Designing a minibinder against a FadR family regulator

A largely helical protein surface that mixes greasy side chains with charges and amides poses a problem of balance: a binder has to cover nonpolar atoms without stranding polar ones away from water. The target here was such a protein, a DNA-binding FadR family transcriptional regulator from Enterobacteriaceae, and the binder was a 67-residue miniprotein. All structures and binding effects were computed, and none was tested by experiment.

Target sequence, possibly a single domain: MRSAVQRFRDLGIVVTRQGSGSYVSDHFTPRMLSNDPRPIMHLSREEFHDMMIFRQTVEFKCVELAVTHATDEDILQPEQALNNMLINKGDYKKYSEADYAFHLAIVRASHKSVFYNVMNSIKDIYYYYLEELNRALGITLESVEAHIKVYMSIKNRDASTAVKVLNEAMSENVTAIDKIKAKTDRD

Starting binder: DLTKEQKKDLKEFLRRMAKILFEMSGLPDEFNDDLFEEILSRPDDEEGYVPFFRIIMEKIEKLRRKR

The two are predicted to dock like this:
Amino acid sequence: MRSAVQRFRDLGIVVTRQGSGSYVSDHFTPRMLSNDPRPIMHLSREEFHDMMIFRQTVEFKCVELAVTHATDEDILQPEQALNNMLINKGDYKKYSEADYAFHLAIVRASHKSVFYNVMNSIKDIYYYYLEELNRALGITLESVEAHIKVYMSIKNRDASTAVKVLNEAMSENVTAIDKIKAKTDRD
Amino acid sequence: DLTKEQKKDLKEFLRRMAKILFEMSGLPDEFNDDLFEEILSRPDDEEGYVPFFRIIMEKIEKLRRKR
């Protein structure tokens, strides 16, 4: 029979700090048990911001190019990724795999092989970044809505809306990460 | 297995996603509860997941061709 501490750890109610031992999550509420984000992140604030700057530099351009260059067949790949995100809403690891696949599919749809090759070459770091982000922030309706809006903007050939939605989502993620880092530092 | 409350939450989540897809496709008045229930009644595919997004986009594509 599992101990109460182990059961709480399995549900994300109790977290273990590296070198600190266990403590109760600051973000615990009963209604968040099924999708409660973990409050401790292994990536530093600077590492998240660096990845966000990289994404803004590469992905905004790829979204613009995909609006122009994506074929109808190209659009099926990000659509499949969105469906996988919906199916896996309760599993942050599988959700993050689909989230990565969504962004990679847009880069592929730009038809700029250098951009695709660079994005693919950093996939382990990129995937780890998304997994940490989705674990820390949780999987929200707003996150899924943003991905759907980017997809529909590309399908509608509306580059300005696609970039605007992506930029707003990234800015919201930065704000949320900064808030979590501030709380963790307070103890 | 999902509880009754988890199924209700998932259904409401899917309804909102379908509404966004219809709105961004220029068809906000074509989405209603009867259509949503029709979409949800489709059996799972051979991999056991609901192809929800594909079904929605197929409905939208058909409606756009008529307009």

The starting binder could not be placed reliably on the target. Each variant was made from, and compared with, the best design so far, called the parent.

1. Changing the binder's Phe53 to Met, in helix 3, gave a predicted gain. The binder now took up a defined position, with Met53 lying against the target's Glu79, Leu82, Asn83, Leu86 and Tyr151 and its backbone hydrogen-bonded to Asn83. A flexible, unbranched side chain probably fitted this spot better than a rigid ring. Met53 was carried forward.

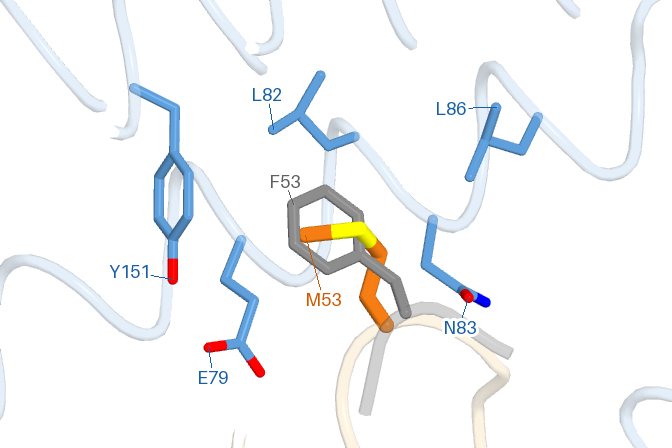
Phe53 to Met, with the old binder overlaid on the new pose, the old side chain gray, the new one orange, and target Glu79, Leu82, Asn83, Leu86 and Tyr151 blue. Each close-up shows one of several predicted models, with close polar atoms joined by dashes; the text follows the consensus of the predictions, so the two can differ.

2. Leu10 to Ile in helix 1 was combined with Met53 to Phe, and the modelled interface deteriorated. Leu10 had rested on the target's Ile13 and Met53 among the residues around its Leu82, but the variant had no reliable placement. Restoring the starting phenylalanine was the likelier cause, although Ile10 was not tested alone.

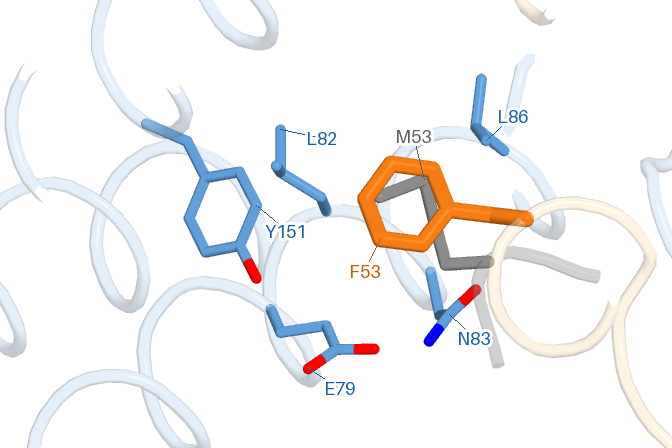
Met53 to Phe beside target Glu79, Leu82, Asn83, Leu86 and Tyr151.

3. With Leu2 to Ala, at the start of helix 1, the binder was predicted to bind more tightly. Leu2 had only grazed the target's Ile13, Val14 and Val24, and alanine made no lasting contact. The binder shifted, but the contacts did not explain the gain. This variant became the parent.

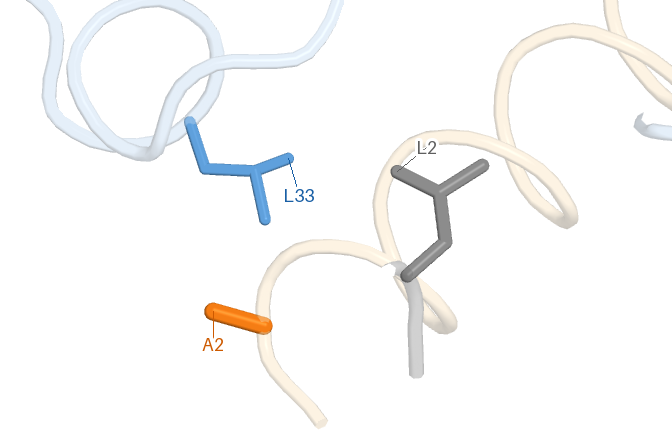
Leu2 to Ala, overlaid on the new pose, with target Leu33.

4. Met57 to Asn, in helix 3, was predicted to be harmful. Methionine had packed against the target's Glu79 and Lys155, whereas asparagine hydrogen-bonded to both and to Tyr151. Those bonds may not have repaid the lost packing and the cost of stripping water from polar groups.

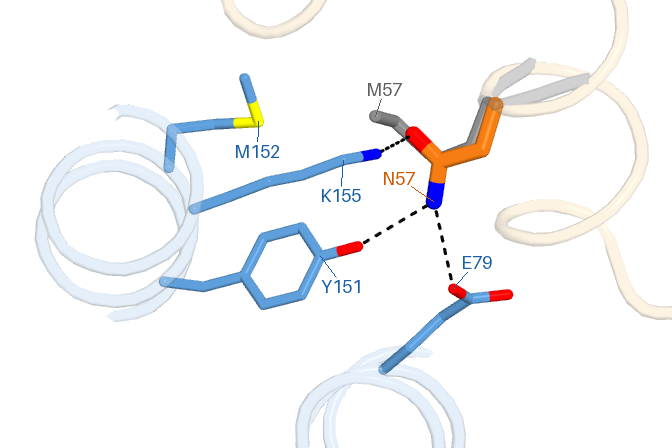
Met57 to Asn with target Glu79, Tyr151, Met152 and Lys155.

5. Val50 to Gln, in the loop before helix 3, improved the modelled interface and was kept. Valine had made no consistent contact, while Gln50 formed a backbone hydrogen bond to the target's Asn83. The binder's Tyr49 and Phe52 also settled onto the target's Ile87. Since the new bond used the backbone, the benefit may have come from how the loop sat.

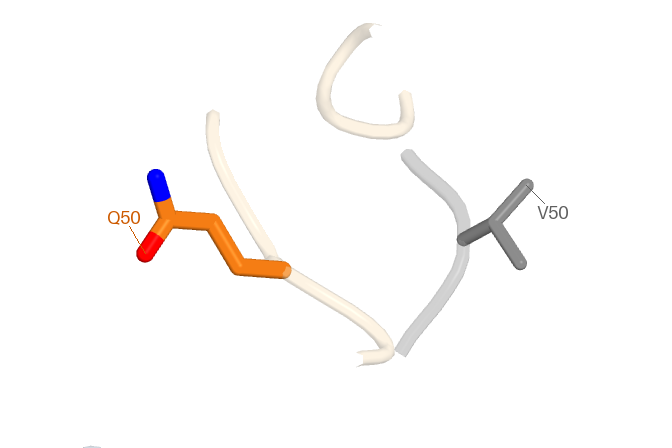
Val50 to Gln, with the old binder overlaid on the new pose.

6. Ile20 to Thr and Leu21 to Met, both in helix 1, together brought a predicted gain. Ile20 had simply leaned on the target's Glu145, whereas threonine also hydrogen-bonded to it and packed against Lys149, a plausible match between a hydroxyl and a charged edge. Met21 kept leucine's contacts with the target's Ile148 and Met152 but not Tyr151. Elsewhere, binder Arg54 gained packing on target Glu79, and binder Leu14 lost its packing on target Leu86. Neither substitution could be credited alone, and both were retained.

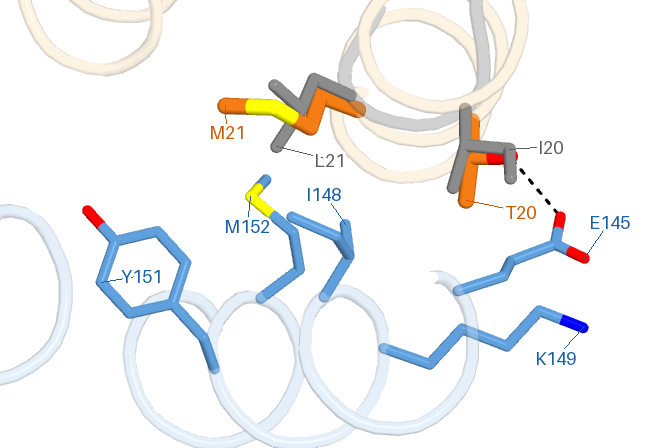
Ile20 to Thr and Leu21 to Met with target Glu145, Ile148, Lys149, Tyr151 and Met152.

7. The variant carrying Phe13 to Glu, in helix 1, was predicted to bind more weakly. The ring had covered the target's Leu86, Lys89, Thr140, Leu141 and Val144. Glutamate formed a salt bridge with Lys89 but packed only against Leu141, and the binder moved, exchanging other contacts. A charge pair was apparently a poor replacement for broad nonpolar cover.

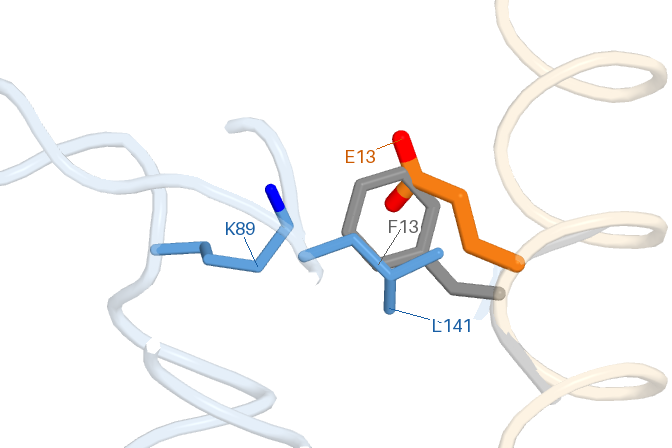
Phe13 to Glu, overlaid on the new pose, with target Lys89 and Leu141.

8. Met21 to Val produced a predicted loss. Valine still touched the target's Met152 but no longer reached Ile148, and the binder's Asp9, Phe13 and Tyr49 also gave up contacts. The short, branched side chain probably could not span this hydrophobic patch.

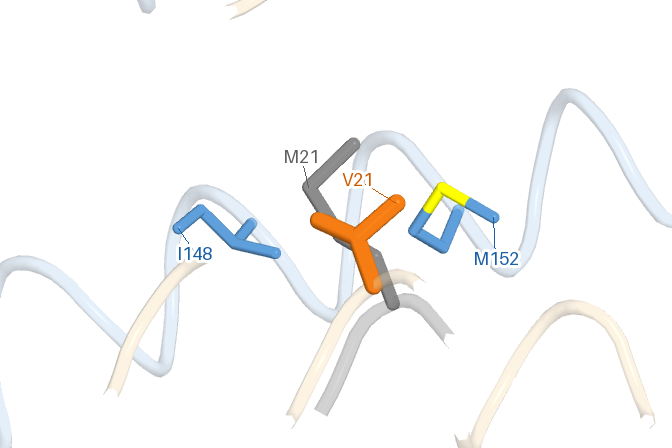
Met21 to Val beside target Ile148 and Met152.

9. Met53 to Lys caused a large predicted loss. Methionine had nestled among the target's Glu79, Leu82, Asn83, Leu86 and Ile148, and with lysine the binder could no longer be placed with confidence. Lysine is similarly long and flexible, so the likely problem was burying its charge among leucine and isoleucine side chains.

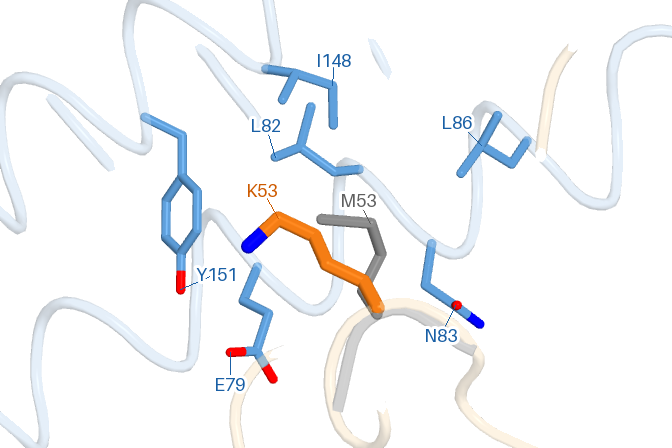
Met53 to Lys, overlaid on the parent's pose, with target Glu79, Leu82, Asn83, Leu86, Ile148 and Tyr151.

10. Leu14 to Asp and Met17 to Val, made together in helix 1, were predicted to be harmful. Leu14 had only brushed the target's Leu86. Asp14 paired with the target's Lys89, which gained packing from binder Leu10 but lost its salt bridge to binder Asp9. Val17 retained methionine's contacts with the target's Leu86 and Ile148 but not Val144 or Glu145. This variant alone could not separate the two effects.

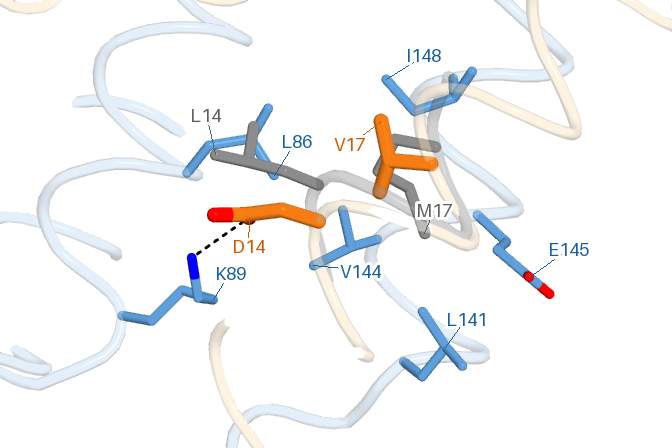
Leu14 to Asp and Met17 to Val with target Leu86, Lys89, Leu141, Val144, Glu145 and Ile148.

11. When Met17 to Val was made alone, the modelled interface deteriorated. Contact with the target's Val144 and Glu145 again disappeared, and the binder shifted. Valine was therefore enough to cause a predicted loss, probably because it lacked methionine's reach across the target's helices. Its weaker preference for helical structure may also have contributed.

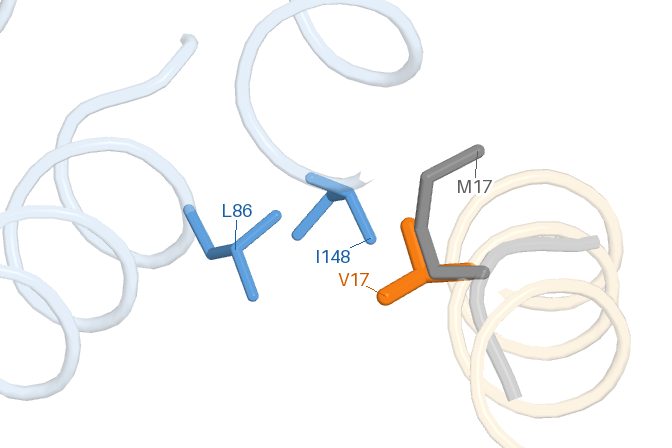
Met17 to Val, overlaid on the new pose, with target Leu86 and Ile148.

12. Asp9 to Pro, in helix 1, was predicted to be harmless, though it was not adopted. A salt bridge with the target's Lys89 gave way to a glancing contact. This suggested that the bridge contributed little, as is common for charge pairs exposed to water.

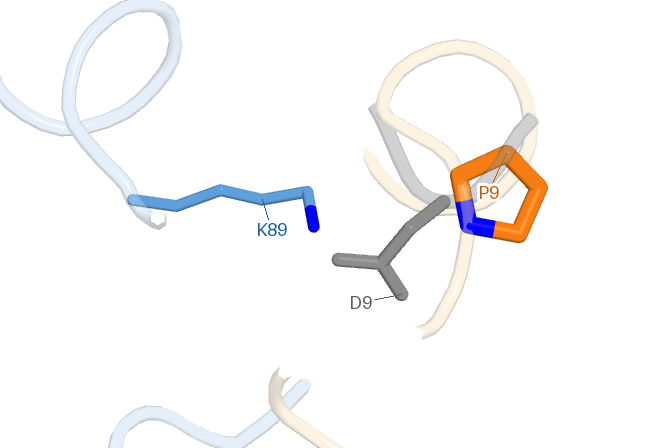
Asp9 to Pro beside target Lys89.

13. Phe52 to Gly, in helix 3, led to a predicted loss. Phenylalanine had packed against the target's Ile87 and made a backbone hydrogen bond to Asn83, which glycine merely skimmed. Binder Tyr49 also lost its hold on target Asn83, Asn84 and Ile87, although binder Arg54 gained a backbone bond to target Glu79. The ring may have braced the adjoining loop in a way that flexible glycine could not.

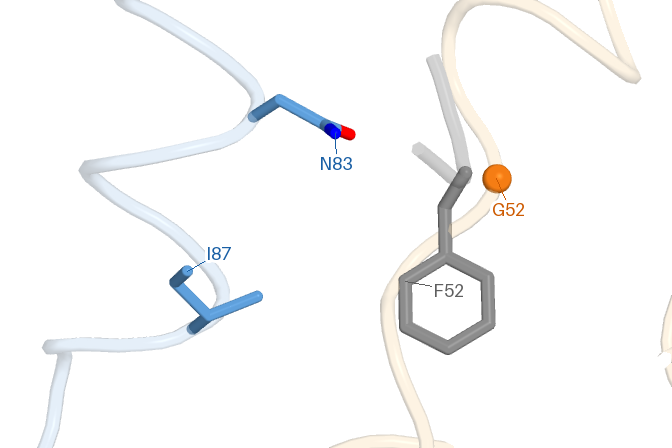
Phe52 to Gly with target Asn83 and Ile87.

14. Leu10 to Arg left predicted binding about the same, and the parent stayed. Arginine lay against the target's Leu86 as leucine had, presumably using the nonpolar stem of its side chain. Packing gained by the binder's Phe13, Leu14 and Thr20 may have offset that lost by Met17, Phe52 and Met53.

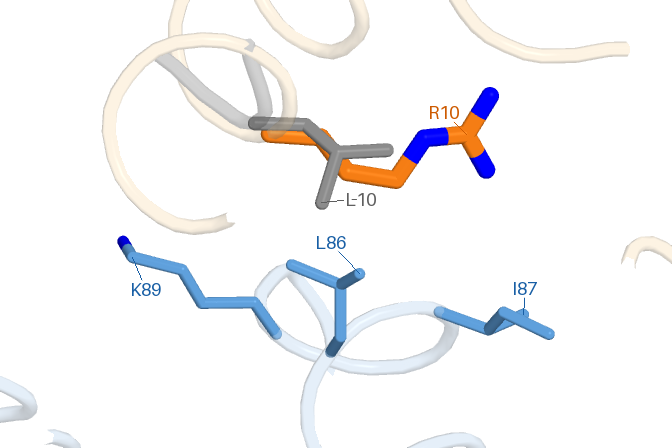
Leu10 to Arg with target Leu86, Ile87 and Lys89.

15. Glu12 to Tyr, in helix 1, was predicted to be neutral and was not kept. Glutamate had scarcely reached the target's Leu141, and tyrosine found no steady partner, so the position seemed to lie outside the working interface.

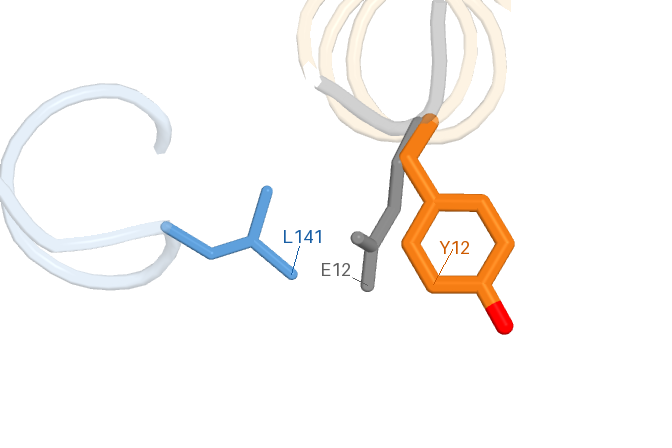
Glu12 to Tyr with target Leu141.

16. With Leu10 to Val and Glu12 to Leu, the binder was predicted to bind more weakly. Position 10 traded packing on the target's Leu86 for a faint touch on the target's Ile13, and position 12 lost its slight contact with target Leu141. The binder moved, and its Tyr49 let go of target Asn83, Asn84 and Ile87. The shorter Val10 was a plausible cause, but neither substitution was isolated.

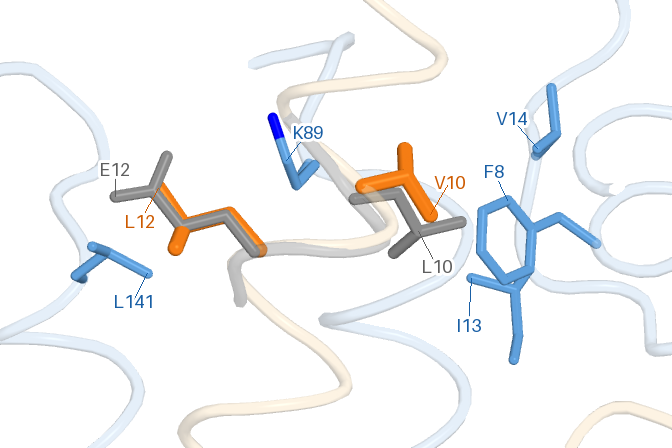
Leu10 to Val and Glu12 to Leu, overlaid on the new pose, with target Phe8, Ile13, Val14, Lys89 and Leu141.

17. Glu61 to Tyr, in helix 3, was predicted to be harmful. Glutamate had formed a salt bridge with the target's Lys155, while tyrosine made no lasting contact, and binder Arg54 stopped packing against target Glu79. This charge pair appeared to matter more than the one made by Asp9.

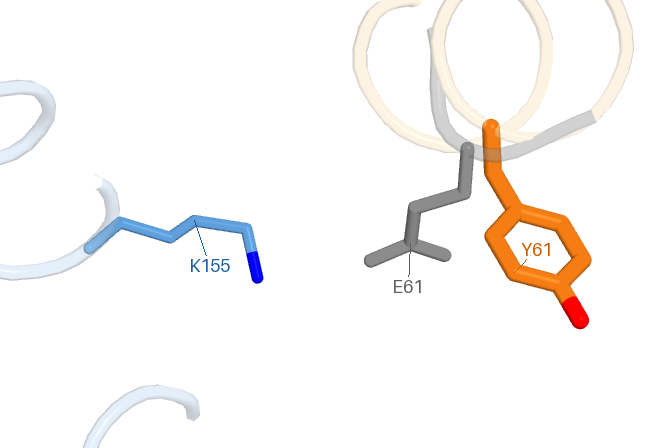
Glu61 to Tyr beside target Lys155.

The best design overall was variant 6, which carried Leu2 to Ala, Ile20 to Thr, Leu21 to Met, Val50 to Gln and Phe53 to Met. It had a confidently modelled interface and was predicted to bind far more tightly than the start.

Final binder: DATKEQKKDLKEFLRRMAKTMFEMSGLPDEFNDDLFEEILSRPDDEEGYQPFMRIIMEKIEKLRRKR

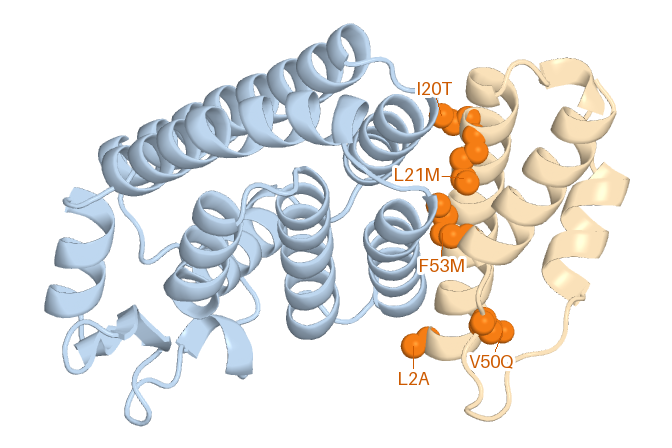
The final complex, with the target pale blue, the binder pale orange and the side chains that differ from the start as orange spheres.

The predictions favored a binder that laid long, uncharged side chains from helices 1 and 3 over the target's Leu82, Leu86, Val144, Ile148 and Met152. Methionine suited binder positions 17, 21, 57 and especially 53, while phenylalanine suited positions 13 and 52. Around this core, the favored design used the segment from Tyr49 to Met53 to hydrogen-bond with target Asn83, Arg16 and Thr20 to meet target Glu145, Arg54 to pair with target Glu79, and Glu61 to pair with target Lys155. Alanine was preferred to leucine at position 2, and positions 9, 10 and 12 tolerated some change. The predictions argued against phenylalanine or lysine at 53, valine at 17 or 21, glycine at 52, losing the acid at 61, and trading the packing at 13 or 57 for polar bonds.